# A nanobody interface on a GP-PDE domain protein

The target is a GP-PDE domain-containing protein from Alphaproteobacteria, possibly a single domain of the full protein. Its site consists mostly of loops, with a few helix and strand residues.

Target sequence: MQPELPVVMGHRGAPSIAPENTLLGFTACFQAGARWTETDVCLIGDGTPVIFHDSTLDRCTDQSGSVADIDCADLPRINANQAFPEQGFQSIPTLRQALVHFEALGMGINLELKRHDHVAPEALVEAVGNVFKISDFPAGQLMLSSFDFDALRLAREAFPTATLAVIAENLDADVLDVAAELKASAVNLWWETLSFDQVRQARAKGLLVNIWTANQPEKVASMIEWGVTSLMSDCPQLFQAENPVV

Starting nanobody (VHH): QVQLVESGGGSVQAGGSLRLSCAASGRTFSIVAMAWFRQAPGKERENVAVISGSGGTTYYAESVKGRFTISRDNAKNTVYLQMNSLKPEDTAVYYCAALGLDDEGGRYDGFEHYWGQGTQVTVSS

Predicted complex (target, then binder):
Amino acid sequence: MQPELPVVMGHRGAPSIAPENTLLGFTACFQAGARWTETDVCLIGDGTPVIFHDSTLDRCTDQSGSVADIDCADLPRINANQAFPEQGFQSIPTLRQALVHFEALGMGINLELKRHDHVAPEALVEAVGNVFKISDFPAGQLMLSSFDFDALRLAREAFPTATLAVIAENLDADVLDVAAELKASAVNLWWETLSFDQVRQARAKGLLVNIWTANQPEKVASMIEWGVTSLMSDCPQLFQAENPVV
Amino acid sequence: QVQLVESGGGSVQAGGSLRLSCAASGRTFSIVAMAWFRQAPGKERENVAVISGSGGTTYYAESVKGRFTISRDNAKNTVYLQMNSLKPEDTAVYYCAALGLDDEGGRYDGFEHYWGQGTQVTVSS
Repeated sequence: MQPELPVVMGHRGAPSIAPENTLLGFTACFQAGARWTETDVCLIGDGTPVIFHDSTLDRCTDQSGSVADIDCADLPRINANQAFPEQGFQSIPTLRQALVHFEALGMGINLELKRHDHVAPEALVEAVGNVFKISDFPAGQLMLSSFDFDALRLAREAFPTATLAVIAENLDADVLDVAAELKASAVNLWWETLSFDQVRQARAKGLLVNIWTANQPEKVASMIEWGVTSLMSDCPQLFQAENPVV
Repeated sequence: QVQLVESGGGSVQAGGSLRLSCAASGRTFSIVAMAWFRQAPGKERENVAVISGSGGTTYYAESVKGRFTISRDNAKNTVYLQMNSLKPEDTAVYYCAALGLDDEGGRYDGFEHYWGQGTQVTVSS
């Protein structure tokens, strides 16, 4: 069954106007008119699943060092507002906190399973699965995605009916084989290498094609015409109805 | 290194107009999105408007929609904010920003937003 995906998803919320992967950023994404976001879940040092992209704290926060070296108890002291320091304190959300926030907004999520070097794929998928077992988050508003084929295989086992997407920079036979093996709904591909023929190839196999990271509507307008379903953007506000992708 | 210099701020009566300019120097920003933000006294910095790298697509915060217009001249590496029908609530320091999110489709996580030093806009009733 094909999911009902939007034309635009905010990439890590709306990083063009608010700090990436924060509750404020997800609210800004919603206020900008997007109804889905793509975001990243990884494990910190004690195995807590958090919404965060990098393996280190340096780019997004006022702290430095590896996420492997922090625990859940450290999160309230880490300010993840580095890109927009004048927007006030923003903690790194736990996955649980983020799901509560997404549900309150009615926001759909493309949740990327991001496996850093200190984490086995089994540990990542188990920790994420445990949060979803105690959550009321609507299954129809969830897509799980990853670059990591082992994490995706484990995710299919843990979420037998979930919407899955394979993330890749290039469409190739390995990507298509994994997508078929896992009965994935979509491939999420880097827009700059994507050709019309590749979109046709994936679509002919029954796969939705989504693209990342599309920050210039003019450069990706033809890809929507090719049959691309969704795009992930750092600037979701630029892809709203008054600014149609052409 | 990228430097952004805002100009055009000042004092104006309510209902008046001002035009802000933001000149970029250093690397060419014709492919990067540019934005205006503002920070009123005692408040958080908020996005006012965004314009795509080509200039073909814009976004406005609801509080300024219909009154403000963002534009760019890529040959001059300059971004503008035309502010009409100004209200006392528009009083703020206005900042130009180059959004470091356009690094060839966001493949690399090396983005850094660049900020100007700001220009004061004061709207008296």

Numbering runs sequentially along each chain and follows no antibody scheme. All structures and binding outcomes here are predictions, with no affinity measurements behind them.

In the starting model, the binder's CDR2 loop hydrogen-bonds to target Glu218, while CDR3 forms salt bridges with target Arg12 and Glu169. Framework residues lie against target Ile17, Phe84, Glu86 and Gln87. Each step edits the binder and is compared with the current lead, the best design up to that point.

## The CDR2 face

The first step, Thr57Ser, is predicted to be helpful and gives a new lead. Binder Thr57 rests against target Pro217 and Leu238 and hydrogen-bonds to target Glu218. Serine, one methyl group smaller, keeps that bond and the proline contact but leaves the leucine, and binder Gly56 loses its backbone bond to the glutamate. These losses do not explain the gain.

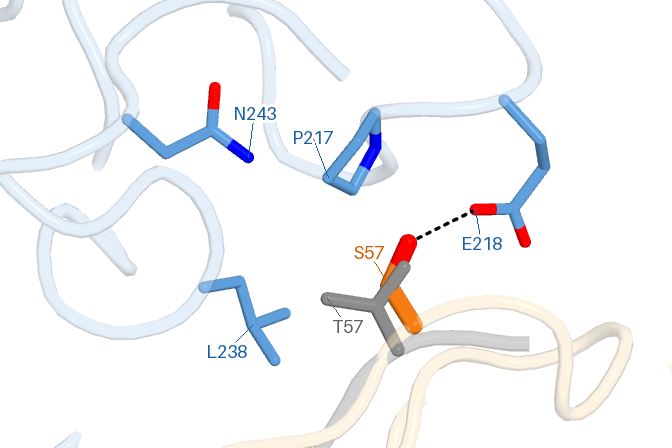
Thr57Ser is shown near target Pro217, Glu218 and Leu238, with the old side chain gray, the new one orange and target residues blue. Here and below, any dashes link polar atoms that lie close in one sampled model; the description keeps to bonds found in a majority of the models.

Tyr59Trp is predicted to be harmful and is dropped. Binder Tyr59 lies against target Gln237, whereas the tryptophan variant cannot be placed reliably. The larger ring system may fit this surface less well.

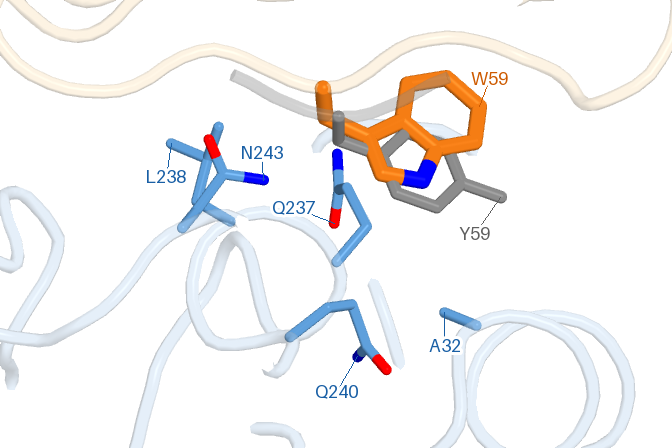
Tyr59Trp is shown with target Gln237, Leu238 and Gln240.

Ser52Arg is predicted to be very harmful, so the serine stays. Its hydroxyl hydrogen-bonds to target Glu218, and with arginine the binder's position becomes uncertain. Arginine can pair with glutamate in principle, but it is probably too long for a place where serine already reaches the partner.

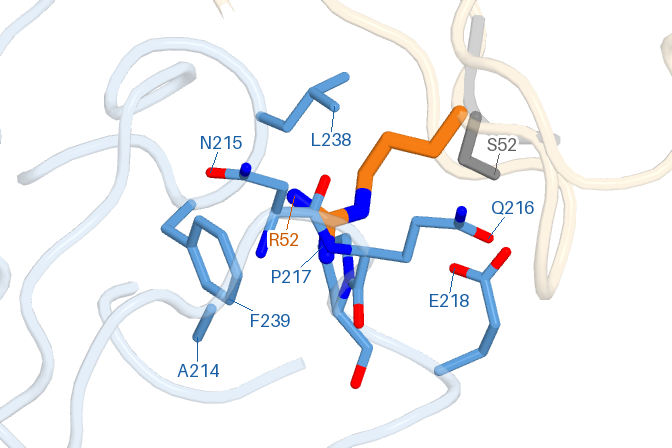
Ser52Arg is laid onto the earlier design's pose, beside target Gln216, Pro217 and Glu218.

Tyr59Ile, predicted to be strongly harmful, is also discarded. No dependable model shows what replaces the tyrosine's contact with target Gln237. Since both a larger aromatic and a branched aliphatic side chain fare worse, the position seems to suit tyrosine's particular shape or polarity.

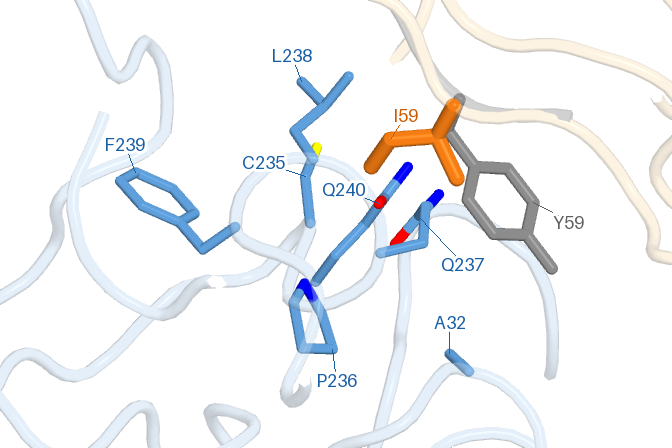
Tyr59Ile is overlaid on the earlier design's pose, near target Pro236, Gln237 and Leu238.

## CDR3 and the neighbouring loops

In CDR3, Gly110Asn is predicted to be helpful and is carried forward. The glycine only grazes target Arg59, and the asparagine has no persistent partner on the target. The contacts therefore leave the benefit unexplained, although replacing glycine may restrict the loop's motion.

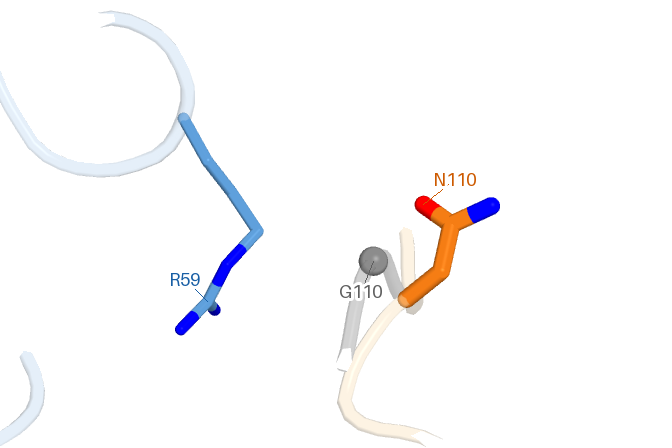
Gly110Asn is shown beside target Arg59.

Phe29Ser in CDR1 and Tyr108Gly in CDR3 are together predicted to be very helpful, and both join the current lead. Neither aromatic residue holds a steady contact with the target. Afterwards binder Ser29 still has none, and binder Gly108 merely brushes target His11.

The binder shifts, however. Its Val32 now meets target Asn215, its Ser52 lies against target Gln216, and its Ser54 gains a backbone hydrogen bond to that glutamine. Binder Asp109 leaves the like charge of target Asp54, while binder Tyr59 and Leu101 lose contact with target Ala32 and Ser16, respectively. Removing bulk may let the loops settle better, but neither edit can be credited alone.

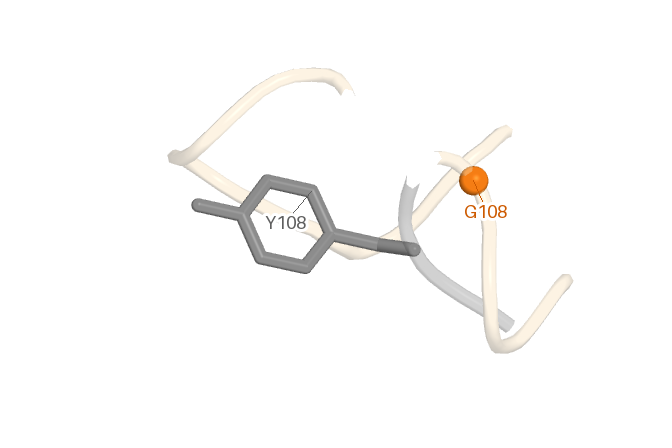
Tyr108Gly is shown with no target residue near enough to draw.

The combination of Gly53His, Thr58Trp and Asn110Thr is predicted to be very harmful and is rejected. The original residues make only glancing contacts: binder Gly53 with target Gln216, binder Thr58 with target Leu238 and Pro244, and binder Asn110 with target His53, Asp54 and Arg59. The variant has no trustworthy placement. Added bulk in CDR2 is a possible cause, though the effects cannot be separated.

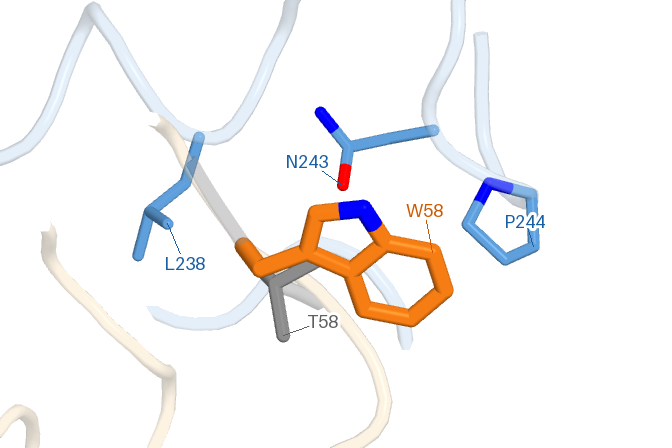
Thr58Trp is shown with target Leu238, Asn243 and Pro244.

Pairing Thr58Arg with Gly106Ser is predicted to be harmless but brings no gain, so the current lead stands. Binder Arg58 skims target Leu238, as threonine does, and trades a faint contact with target Pro244 for others with Asn243 and Val246. Binder Ser106 brushes target Glu192 as well as the glycine's neighbour, target Trp190. Both positions appear peripheral.

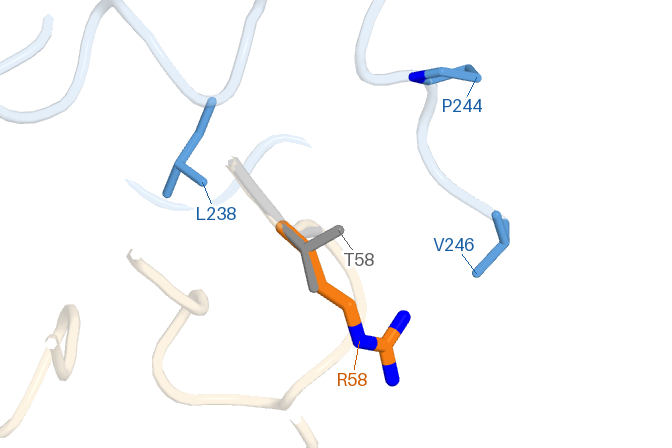
Thr58Arg is shown near target Leu238, Pro244 and Val246.

## Polar contacts of CDR3 and CDR2

His113Val is predicted to be harmless, leaving the design about level, and is not adopted. Binder His113 hydrogen-bonds to the backbone of target Pro15 and sits against target Ala83 and Phe84. Valine keeps only the packing. Elsewhere, binder Phe111 gains contact with target Ser16, and binder Phe37 loses target Ile17. Nonpolar contact seems sufficient at position 113.

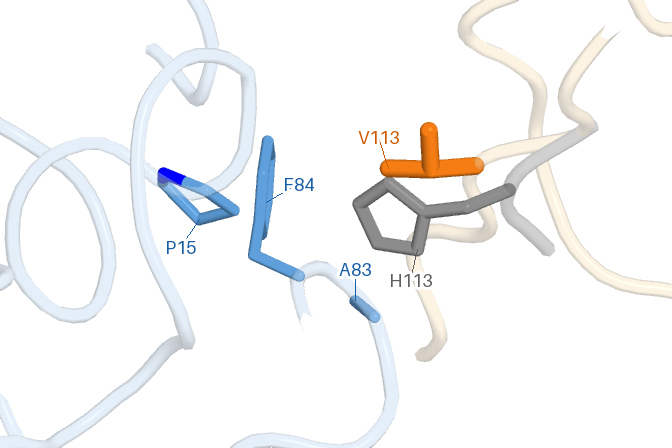
His113Val is shown with target Pro15, Ala83 and Phe84.

Made together, Val32Leu, Tyr59Trp and Asp109Asn are predicted to be very harmful, and none is kept. Binder positions 32 and 59 still meet target Asn215 and Gln237, respectively. Binder Asn109 retains the backbone hydrogen bond to target Arg12 and adds contact with target Trp212. These contacts do not account for the decline, although Tyr59Trp is a suspect given its earlier result alone.

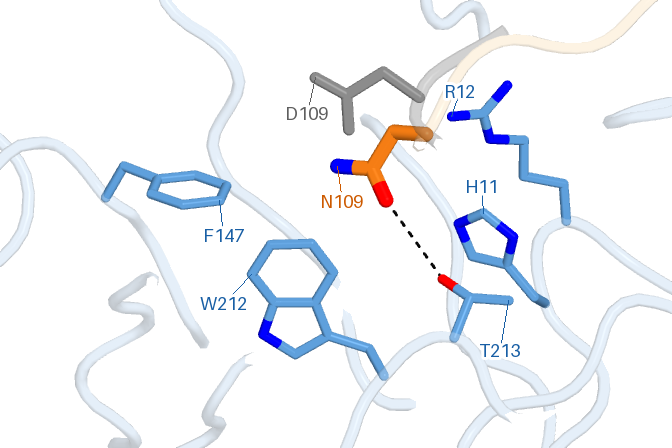
Asp109Asn is shown among target Arg12, Phe147 and Trp212.

Asp109Leu is predicted to be harmless, with no real change, and the current lead keeps its aspartate. Leucine preserves the backbone bond to target Arg12 and leans on target Trp212. A main-chain bond need not depend on the side chain, which may explain why the charge is dispensable in this design.

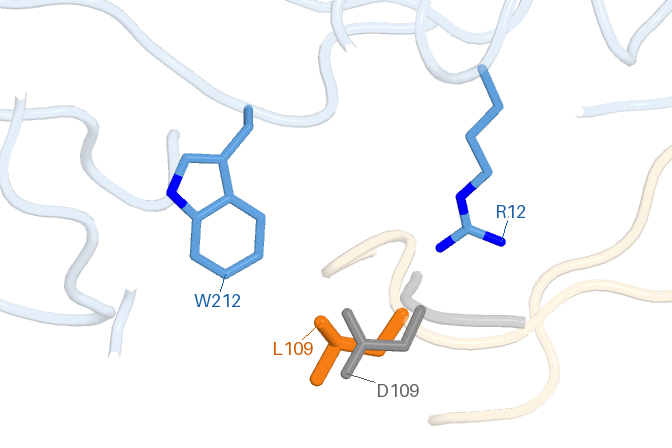
Asp109Leu is shown with target Arg12 and Trp212.

The step combining Gly53Leu and Arg107Tyr is predicted to be strongly harmful and is set aside. Binder Arg107 lies against target Glu169 and Trp190 and forms a salt bridge with the glutamate, which the uncharged tyrosine scarcely reaches. Binder position 53 still only grazes target Gln216, but the pose shifts. Binder Ser52 and Ser54 lose their contacts with that glutamine, and Ser54 also loses its packing against target Glu218. The missing charge pair, a disturbed CDR2, or both could be responsible.

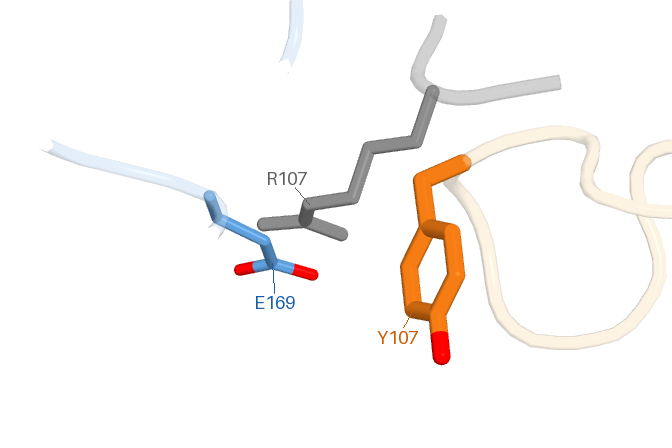
Arg107Tyr is shown near target Glu169, with the old binder laid onto the new pose.

Ser57Ile is predicted to be very harmful, and serine is retained. In the current lead, binder Ser57 touches target Pro217 and Leu238 and hydrogen-bonds to target Glu218. Isoleucine extends the packing to target Asn243 but has no hydroxyl for that bond. Binder Thr58 gains a backbone bond to the same asparagine, while binder Ser52 loses target Gln216. Serine and threonine both supply the hydroxyl, which appears to matter more than extra nonpolar surface.

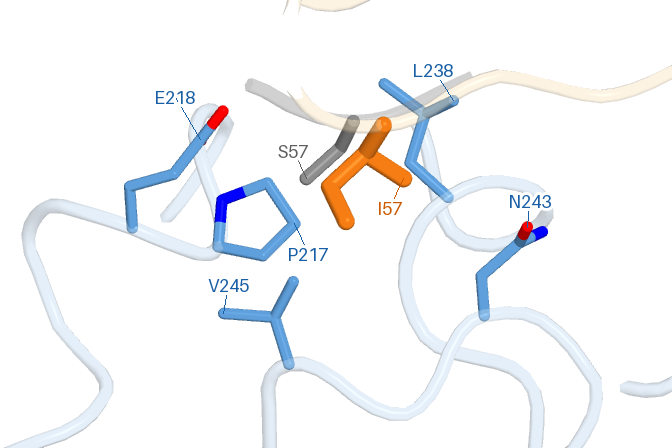
Ser57Ile is shown with target Pro217, Glu218, Leu238 and Asn243.

## CDR3 around target Arg59

As a group, Gly100Val, Glu112Tyr and His113Val are predicted to be helpful, and all enter the current lead. Binder position 100 has no lasting target contact before or after. Binder Tyr112 lies against target Arg59, whereas the glutamate has no steady partner. Binder Val113 again gives up the bond to target Pro15 while keeping target Ala83 and Phe84. Binder Phe111 gains target Ser16, and binder Asn47 loses target Ile17. Aromatic rings pack well against arginine, making the tyrosine a plausible contributor, but this step does not isolate it.

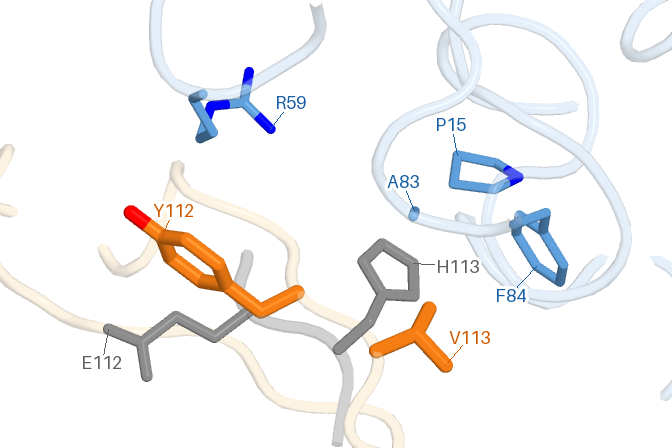
His113Val and Glu112Tyr are shown with target Pro15, Arg59, Ala83 and Phe84.

Phe111Tyr is predicted to be harmful and is not kept. Both rings contact target Pro15 and Asp234, and both residues make a backbone hydrogen bond to target Arg59. Tyrosine exchanges target Ser16 for packing and a hydrogen bond with target Glu20. Binder Asn47 regains target Ile17, but binder Ser54 loses packing against target Glu218, and binder Asp109 loses the salt bridge it makes with target Arg12 in the current lead. Accommodating the hydroxyl may cost more than its new bond returns.

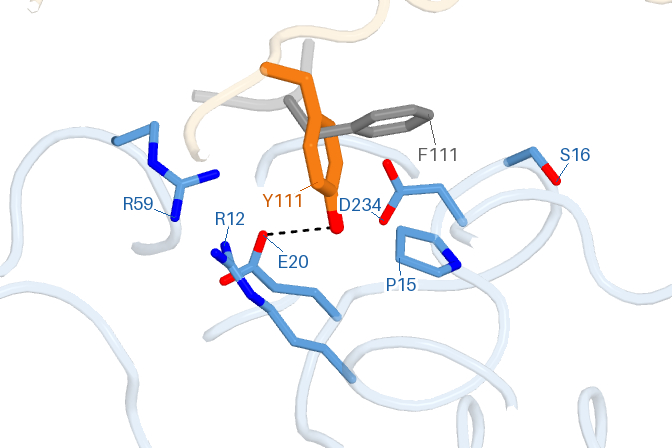
Phe111Tyr is shown among target Pro15, Ser16, Glu20, Arg59 and Asp234.

Gly105Glu, Asn110Gly and Tyr112Glu are jointly predicted to be harmful, leaving the current lead in place. Binder position 105 has no steady target contact in either form. Binder Asn110 and Tyr112 both rest on target Arg59, which their replacements hardly touch, and the salt bridge from binder Asp109 to target Arg12 disappears. Looser packing around target Arg59 is a likely cause.

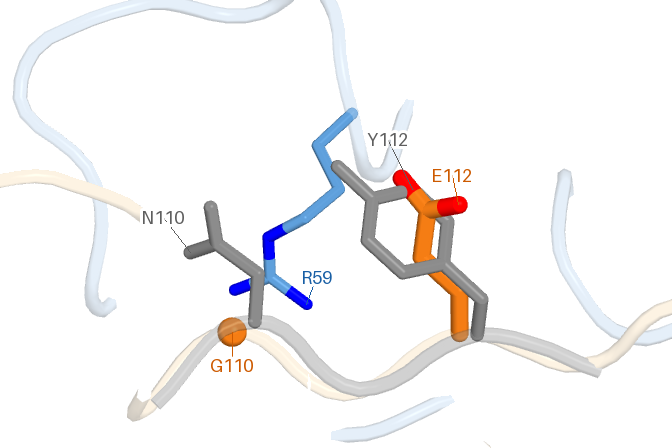
Asn110Gly and Tyr112Glu are shown beside target Arg59.

On its own, Tyr112Glu is predicted to be harmful, so tyrosine remains. The ring's contact with target Arg59 is lost, and glutamate finds no stable partner despite its complementary charge. This isolates a contribution from binder Tyr112, probably through packing against the arginine.

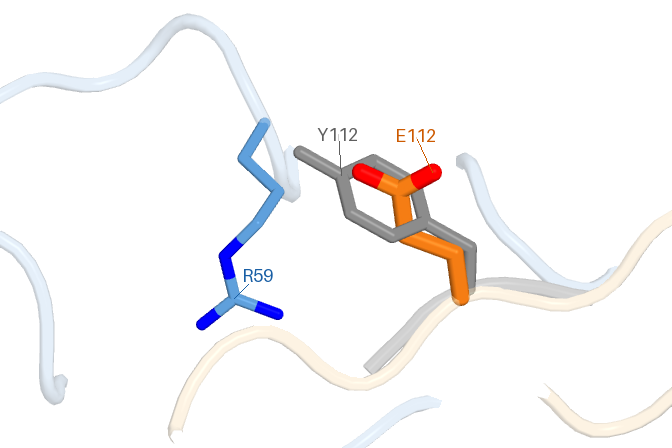
Tyr112Glu is shown with target Arg59.

## The whole interface

The best design carries Phe29Ser, Thr57Ser, Gly100Val, Tyr108Gly, Gly110Asn, Glu112Tyr and His113Val. It is predicted to be far better than the starting nanobody, and its interface is modelled with confidence.

Final sequence: QVQLVESGGGSVQAGGSLRLSCAASGRTSSIVAMAWFRQAPGKERENVAVISGSGGSTYYAESVKGRFTISRDNAKNTVYLQMNSLKPEDTAVYYCAALVLDDEGGRGDNFYVYWGQGTQVTVSS

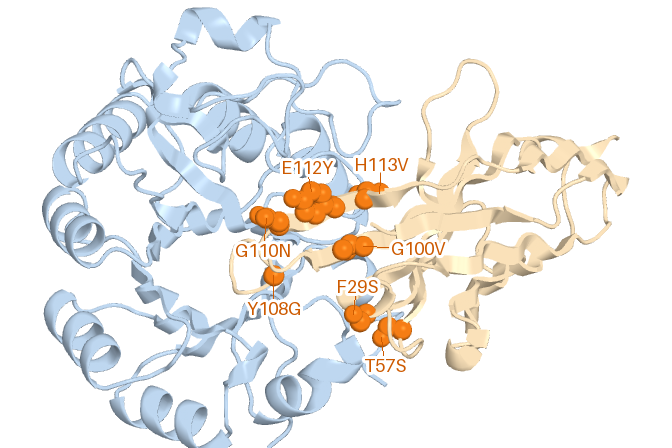
The final complex is shown with the target pale blue, the binder pale orange and the side chains that differ from the start as orange spheres.

In CDR2, the predictions favor small hydroxyl side chains, with binder Ser52, Ser54 and Ser57 all hydrogen-bonding to target Glu218. They also favor binder Tyr59 against target Gln237.

In CDR3, they favor binder Phe111 against target Pro15, Ser16 and Asp234, and binder Asn110 and Tyr112 around target Arg59. Binder Arg107 pairs with target Glu169 amid target Phe147, Trp190 and Trp212, although its role is never tested alone. Small residues at binder positions 29 and 108 are favored as a pair, while position 109 tolerates leucine and position 113 accepts histidine or valine. In the unedited framework, binder Phe37 and Trp115 cover target Phe84, and binder Lys65 pairs with target Glu242.

The predictions disfavor arginine at binder position 52, isoleucine at 57, tryptophan or isoleucine at 59, tyrosine at 111 and glutamate at 112. Overall, they favor compact hydrogen-bond donors around target Glu218 and aromatic packing beside target Arg59 over simply offering either residue an opposite charge.